The target is an NfeD-like C-terminal domain-containing protein, and the sequence used here may be just one domain of it. The binding site spans several strands and their neighboring loops, mixing hydrophobic side chains with charged ones. The binder is an antibody Fv, made of heavy-chain and light-chain variable domains.

Target sequence: MTVRFLNSTAARDIKPGDKIECFGEWYWVRYINYHGASLTLRLQPEDEPLSPLRENDRVVVTVPGDLMIDVEVR

Starting binder: VH: EVQLLESGGGVVQPGGSLRLSCAASGFTFSRNIMNWVRQAPGRGLEWVSAIRRSGDDTYYADSVKGRFTISRDNSKNTLYLQMNSLRAEDTAVYYCAKRDFNFSYNTYISQTSYWGQGTLVTVSS VL: DIVMTQSPLSLPVTPGEPASISCRSSQSLFQINNKYFLDWYLQKPGQSPQLLIYLASSRASGVPDRFSGSGSGTDFTLKISRVEAEDVGVYYCMQQQRVRWTFGQGTRLEIK

The predicted pose of the binder on its target:
Amino acid sequence: MTVRFLNSTAARDIKPGDKIECFGEWYWVRYINYHGASLTLRLQPEDEPLSPLRENDRVVVTVPGDLMIDVEVR
Amino acid sequence: EVQLLESGGGVVQPGGSLRLSCAASGFTFSRNIMNWVRQAPGRGLEWVSAIRRSGDDTYYADSVKGRFTISRDNSKNTLYLQMNSLRAEDTAVYYCAKRDFNFSYNTYISQTSYWGQGTLVTVSS
Amino acid sequence: DIVMTQSPLSLPVTPGEPASISCRSSQSLFQINNKYFLDWYLQKPGQSPQLLIYLASSRASGVPDRFSGSGSGTDFTLKISRVEAEDVGVYYCMQQQRVRWTFGQGTRLEIK
Repeated sequence: MTVRFLNSTAARDIKPGDKIECFGEWYWVRYINYHGASLTLRLQPEDEPLSPLRENDRVVVTVPGDLMIDVEVR
Repeated sequence: EVQLLESGGGVVQPGGSLRLSCAASGFTFSRNIMNWVRQAPGRGLEWVSAIRRSGDDTYYADSVKGRFTISRDNSKNTLYLQMNSLRAEDTAVYYCAKRDFNFSYNTYISQTSYWGQGTLVTVSS
Repeated sequence: DIVMTQSPLSLPVTPGEPASISCRSSQSLFQINNKYFLDWYLQKPGQSPQLLIYLASSRASGVPDRFSGSGSGTDFTLKISRVEAEDVGVYYCMQQQRVRWTFGQGTRLEIK
């Protein structure tokens, strides 16, 4: 059983390098674009290695900045 | 062909226990998050529990937390739900379910979902 | 938790007529590739739920084009342009952007 320590964090406060929970999975936040009150996150699955031929297989989501997201605390 | 087949349902008295199983085939089970969803007779759908690929992370609805335990055996392609301290409100058809996420940056995304046929759990005195 | 609220909860429809079901979420949903991450499911009598619409507006495989989905932010709509007898069942909207899935209460569509 893996133990994780979490903070519920507004999406606008998430930084690249954070690990967040989406879709029941954990993702590294690789890149963030801001669009007014929203932001677009480029996510890399925690346990799936990147394929050299699939670098753009990252998950891309747009969320409202005030959405509370679980962030793993190191 | 993806198949999910639930079993282990039955009639049990309040305070009793049951263990549900979901046999999976037609996909790489160990790479998929699995879910239990239930539906009381004549009622809507209620998510119950989820488990990550390795079995390390588990999640529960508040209504079942502390009483139900989700687990998986990736070598047998089987999902489990151990239900203890059963109550009348746990009476429902229990489904195992999964979603495939097929995301690609700036390309068309096609998504599918799979549900078993369900297994009935009846908790009555 | 993200609360999903459907209306109406009961929808009697004359065959051949259009039908419309509304779903509202308690907070704005994720977008994936500029589409809102909201699903619609249909549960026909005696059957397991089946995916009807994903990403708010995309039809799942094998779903007739009389079904369409639309909406944005917190407000979403499922439309059936001409209801057929086979469309009877309970329709659910659903979010899964968090690990805990939440469903609308369901809309029971019946032929009157």

All structures and binding effects here are computed estimates that would need confirming in the lab. Residues are numbered sequentially along each chain, not by an antibody scheme. Each candidate is built on the best design so far, the template, and compared with it.

In the starting model, the light chain gathers around target F23 and reaches target E21, T62 and D70. The heavy chain's CDR-H2 loop faces target T2, R4, E25, W26 and E46.

Would a candidate with heavy-chain R31P and D56V outcompete the starting template? No, it is predicted to lose. Heavy-chain D56, in CDR-H2, hydrogen-bonds to target T2 and packs against it, while heavy-chain R31, in CDR-H1, only grazes target E48. Valine gives up a polar side chain and proline restricts the backbone, so either could hurt. The candidate has no reliable modelled pose to tell us which.

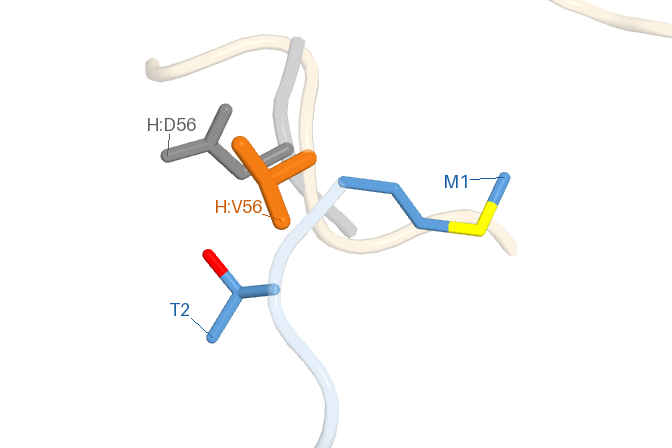
Heavy-chain D56V near target M1 and T2, with the candidate overlaid on the template's pose, the old side chain gray, the new one orange and the target's residues blue. Dashes in these pictures mark polar contacts in a single prediction; the text follows the consensus of the predictions, so the two can differ.

Following heavy-chain I33S, R53K and S54R, how does the binder compare with the template? It is predicted to bind better, and becomes the new template. In CDR-H1, isoleucine lay against target G24 and E25, whereas serine hydrogen-bonds to E25. In CDR-H2, lysine at 53 trades the old salt bridge with target E25 for one with D47, which the new arginine at 54 also brushes. Polar and positive groups plausibly suit this acidic patch, though the three mutations share the credit.

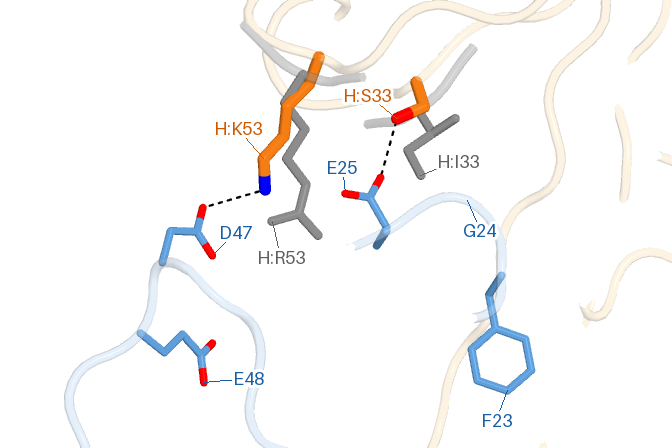
Heavy-chain I33S and R53K with target F23, G24, E25, D47 and E48.

Consider light-chain F30P, R98G and V99A. Do they raise, lower or preserve binding? They lower it, by prediction. In CDR-L1, phenylalanine nestled among target C22, F23, V63, L67 and I69, but proline only skims T62 and V63. In CDR-L3, glycine loses arginine's salt bridges to target E21 and D70, making a backbone hydrogen bond to G24 instead, and alanine hardly reaches E21 or G24. The pose shifts, perhaps because so many contacts shrink at once.

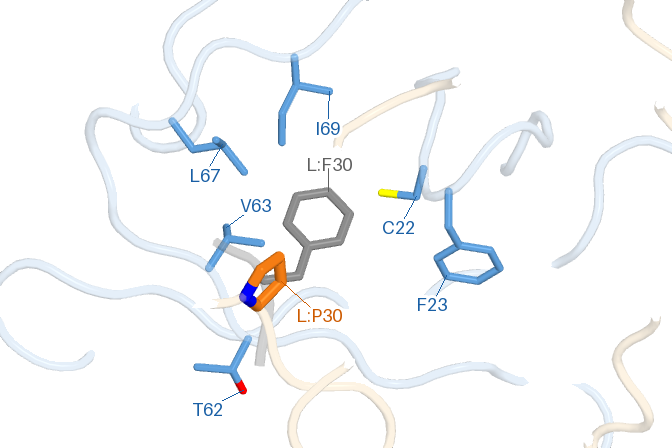
Light-chain F30P with target C22, F23, T62, V63, L67 and I69.

True or false: heavy-chain R31K with light-chain F30P changes binding very little. False; predicted binding deteriorates. Neither arginine nor lysine at heavy-chain 31 holds a steady target contact. Proline again makes only glancing contact where phenylalanine packed broadly. Light-chain N33 and Q96 gain hydrogen bonds to the target backbone, but heavy-chain Y59 loses its bond to target W26. In this setting, the gains apparently fall short of the losses.

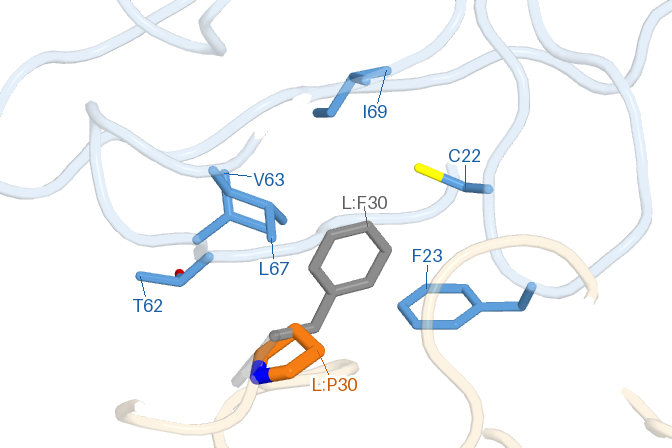
Light-chain F30P beside target F23, T62, V63 and their neighbors.

Do light-chain F37V and V99A reduce affinity for the target? No, predicted affinity seems steady, and the template stays. Valine at 37, in CDR-L1, rests on target F23 as phenylalanine did. Alanine at 99 stops packing against target E21 and G24 but keeps the hydrogen bond to E21, which comes from the binder's backbone and needs no large side chain.

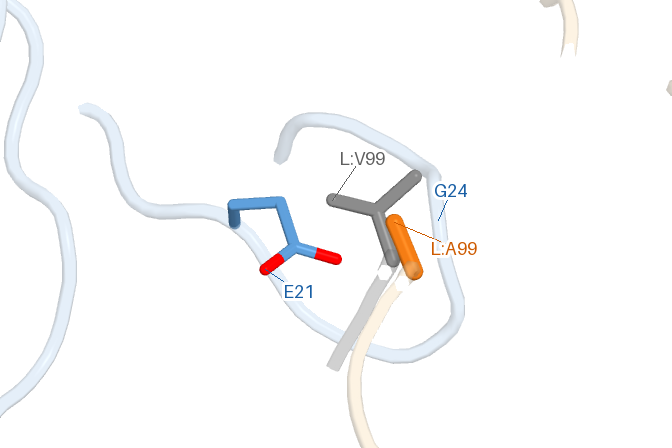
Light-chain V99A with target E21 and G24.

Would a candidate with light-chain F37D beat the template? No, it is expected to lose. Aspartate scarcely meets target F23, where phenylalanine sat against the ring, and heavy-chain Y59 again loses its bond to target W26. A charged group is probably a poor partner for this hydrophobic surface.

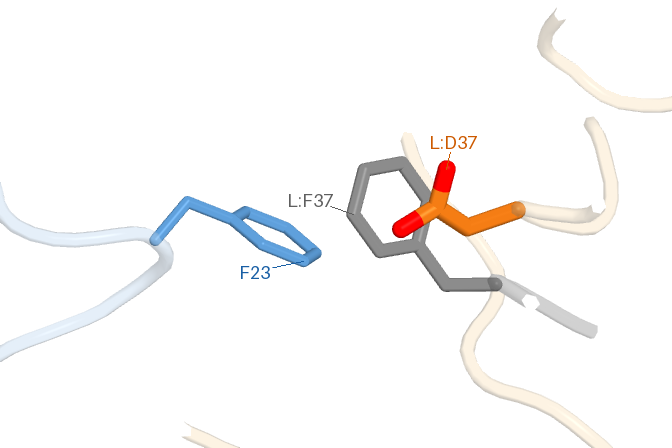
Light-chain F37D with target F23.

How does the binder compare with the template after light-chain F37V alone? It binds better in the prediction, and becomes the template. Valine keeps the packing on target F23, so a small hydrophobic side chain seems sufficient. The contacts don't explain why it beats phenylalanine, or why adding light-chain V99A earlier left only a tie.

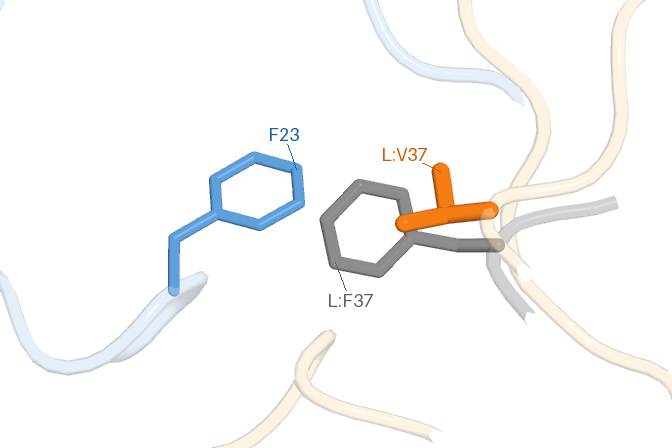
Light-chain F37V with target F23.

Do light-chain I32L and R98G raise, lower or preserve binding? They lower predicted binding sharply. In the template, light-chain I32, in CDR-L1, lies against target F23 and V61, and light-chain R98 hydrogen-bonds to the backbone of target M68. Leucine changes the shape of one side chain and glycine removes the other. No trustworthy pose emerges, and the two effects can't be separated.

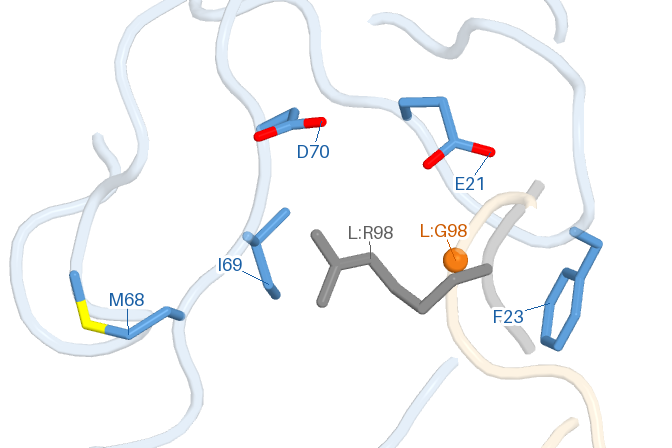
Light-chain R98G with target E21, F23, M68, I69 and D70.

True or false: heavy-chain D57T with light-chain R98G leaves binding much as it was. False; it is predicted to deteriorate badly. Heavy-chain D57, in CDR-H2, forms a salt bridge with target R4 that neutral threonine cannot make, and glycine cannot supply arginine's side-chain bond to target M68. The model settles on no convincing pose, possibly because both chains lose a foothold.

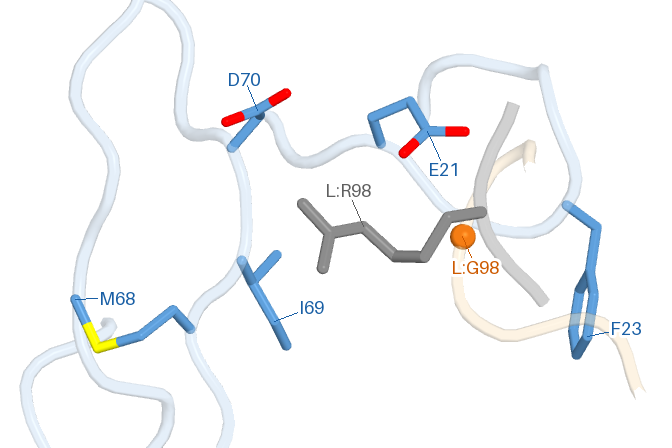
Light-chain R98G near target M68, D70 and surrounding residues.

Do light-chain F30P and V99A reduce affinity? No, predicted affinity seems to increase, and this candidate becomes the template. Proline gives up contact with target C22 and L67 but now packs against F23 and V63, while alanine keeps the backbone bond to target E21. Nearby, light-chain Q31 gains packing on target T62, and light-chain N33 and Q96 bond to the backbone of target V60 and F23, respectively.

Both earlier proline candidates lost, and one had those same new hydrogen bonds. They still carried light-chain F37, so valine there may let the loop seat differently. Their companion mutations differed too, which leaves this an inference.

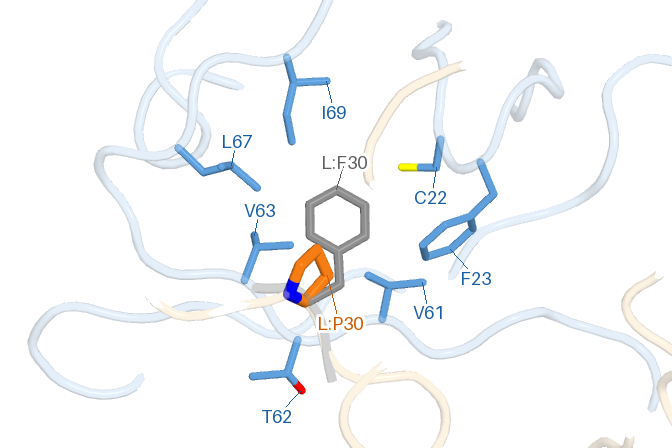
Light-chain F30P with target F23, V63 and the residues around them.

Would heavy-chain D57T on its own outcompete this template? No, it would plausibly lose, according to the model. Threonine only brushes target R4 and W26, and the salt bridge is gone. Heavy-chain D56 pairs with target R4 instead, but light-chain Q97 and R98 lose hydrogen bonds to the target backbone. The negative charge seems better placed at heavy-chain 57.

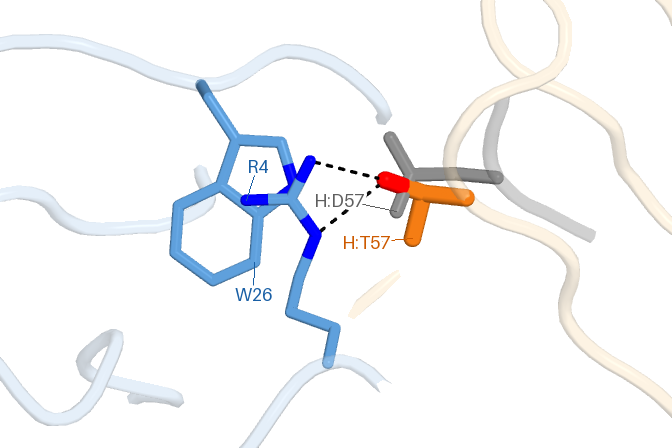
Heavy-chain D57T with target R4 and W26.

Following heavy-chain T58H and light-chain P30T and A99E, how does the binder compare? It is predicted to bind far worse. Heavy-chain 58, in CDR-H2, has no steady target contact before or after. Threonine at light-chain 30 keeps target F23 but loses V63. Glutamate at light-chain 99 replaces the hydrogen bond to target E21 with two negative charges close together. Repulsion is a likely contributor, though it isn't tested alone.

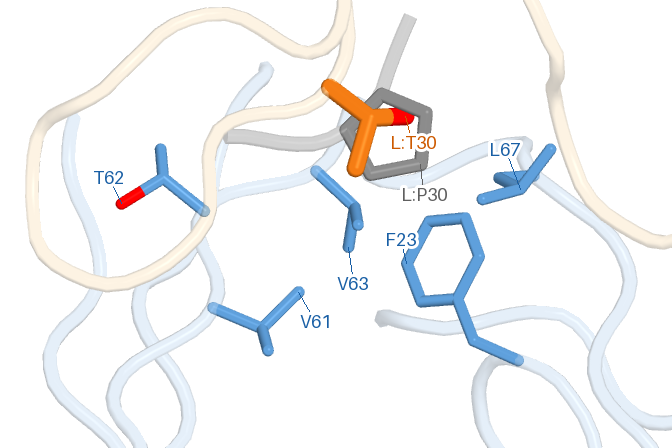
Light-chain P30T with target F23, V61, T62, V63 and L67.

Consider light-chain R98G by itself. Does it raise, lower or preserve binding? The prediction is that it lowers it. In this template, arginine hydrogen-bonds to target S8 and the M68 backbone and forms a salt bridge with D70. Glycine offers only backbone bonds to target F23 and G24, and neighboring light-chain Q97 loses its bonds to target F23 and M68. The long, positive side chain appears to help hold CDR-L3 in place, consistent with the losses of every candidate lacking it.

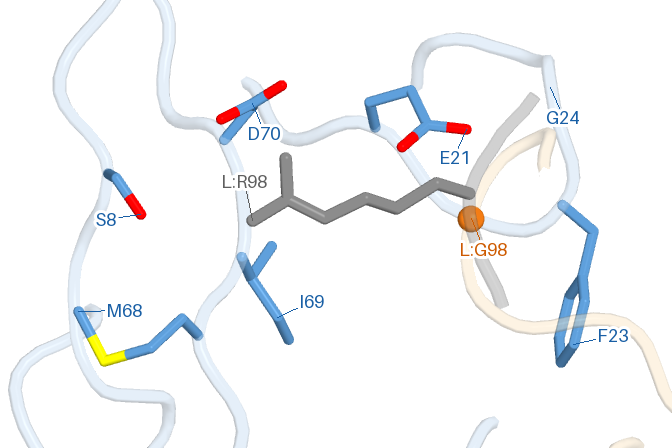
Light-chain R98G with target S8, F23, G24, M68 and D70.

True or false: heavy-chain D57K and Y105H with light-chain S28D make little difference. False; computed binding deteriorates severely. Lysine puts a positive charge where aspartate paired with target R4. Heavy-chain Y105, in CDR-H3, had no steady target contact, and light-chain S28, in CDR-L1, only grazed target P64. That makes the charge reversal the leading suspect, but there is no dependable pose to check it against.

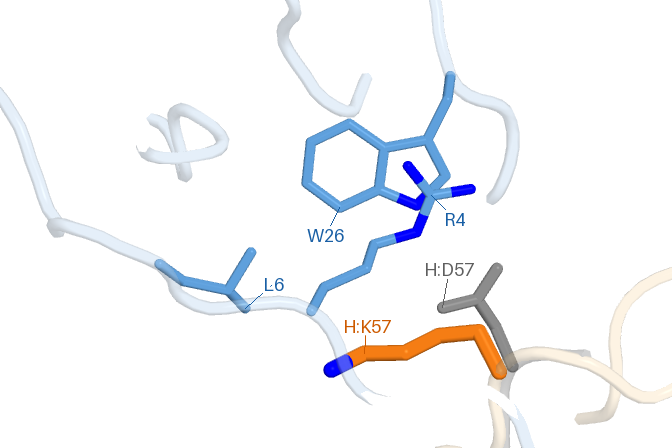
Heavy-chain D57K near target R4, L6 and W26, with the candidate overlaid on the template's pose.

Do heavy-chain D57T and light-chain R98G together reduce the current template's affinity? Yes, predicted affinity drops steeply, as it did on the earlier template. This time there is a pose, and the salt bridges these positions made to target R4 and D70 are both missing. Heavy-chain D56 picks up target R4 and heavy-chain K53 picks up target E25, apparently without making up the difference. Each mutation hurts alone, and their costs seem to accumulate.

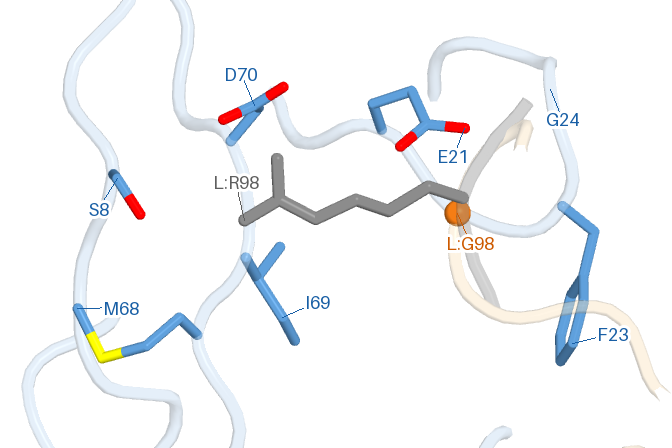
Light-chain R98G beside target S8, G24, M68 and D70.

Would a candidate with heavy-chain S33R and light-chain S28L outcompete the template? No, it is expected to lose by a wide margin. Arginine might look suited to target E25, but it drops serine's hydrogen bond there, lying against target G24 and bonding to the F23 backbone. Leucine gains packing on target P64. Light-chain Q96 and Q97 both lose their bonds to target F23, which suggests that the added bulk displaces useful contacts.

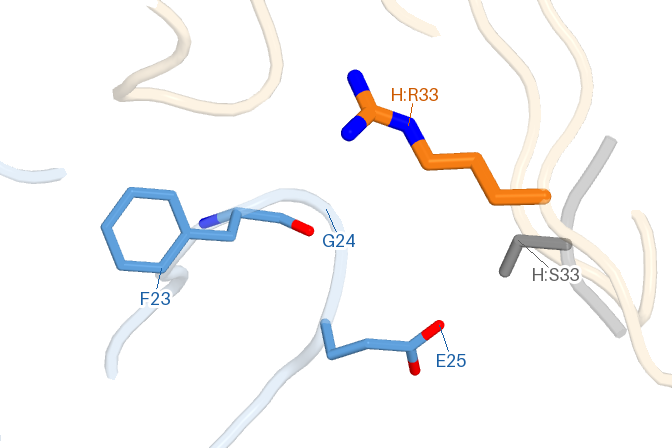
Heavy-chain S33R with target F23, G24 and E25.

How does the binder compare after heavy-chain D57M with light-chain S28F and Q31Y? Its predicted binding is far worse. Methionine packs against target R4 and L6 but cannot form aspartate's salt bridge. The new CDR-L1 rings add little: phenylalanine only skims target P64, and tyrosine repeats glutamine's backbone bond and packing with target T62. Light-chain Q97 also loses its hold on target F23, L67 and M68. The missing negative charge fits the other losses at heavy-chain 57, though it may not be the whole cause.

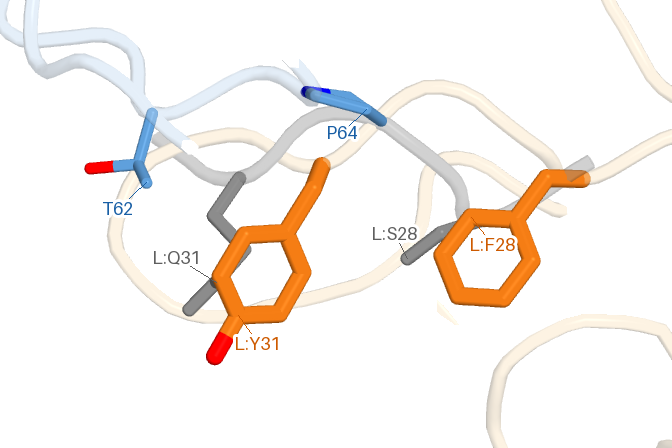
Light-chain Q31Y and S28F with target T62 and P64.

The best design overall carries heavy-chain I33S, R53K and S54R with light-chain F30P, F37V and V99A. It is predicted to bind far better than the starting design, and its modelled interface is moderately confident.

Final binder: VH: EVQLLESGGGVVQPGGSLRLSCAASGFTFSRNSMNWVRQAPGRGLEWVSAIRKRGDDTYYADSVKGRFTISRDNSKNTLYLQMNSLRAEDTAVYYCAKRDFNFSYNTYISQTSYWGQGTLVTVSS VL: DIVMTQSPLSLPVTPGEPASISCRSSQSLPQINNKYVLDWYLQKPGQSPQLLIYLASSRASGVPDRFSGSGSGTDFTLKISRVEAEDVGVYYCMQQQRARWTFGQGTRLEIK

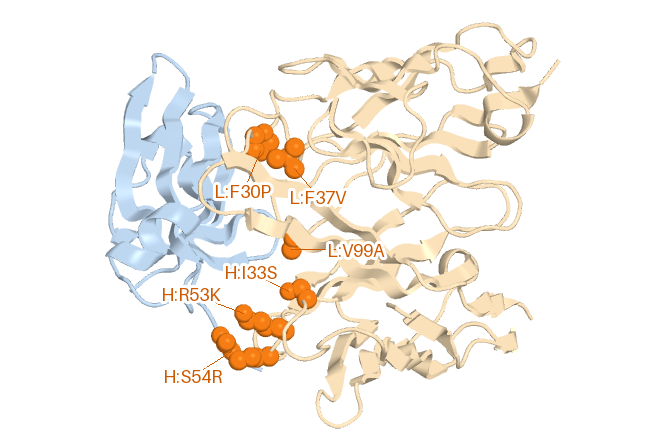
The whole final complex, with the target pale blue, the binder pale orange and the side chains that differ from the start as orange spheres.

So what does this target want? The predictions favor hydrophobic packing around target F23, supplied by light-chain P30, I32 and V37 and heavy-chain F101. Valine does best of the residues tried at light-chain 37, while proline at light-chain 30 comes out ahead only alongside light-chain V37 and A99. Light-chain Q31, N33, Q96 and Q97 add hydrogen bonds to the target's backbone.

Around that center, the predictions favor matched charges: aspartate at heavy-chain 57 for target R4, and arginine at light-chain 98 for target D70. These two have the clearest support, since replacing either alone lowers predicted binding. The best model also sets heavy-chain R52, K53 and R54 against target E25, E46 and D47, with a small polar serine at heavy-chain 33 bonding to target E25.

The predictions argue against aspartate at light-chain 37 and against stripping the charge from heavy-chain 57 or light-chain 98. On the less direct evidence of combined mutations, they also discourage a negative charge at light-chain 99, beside target E21, and extra bulk at heavy-chain 33 or light-chain 28.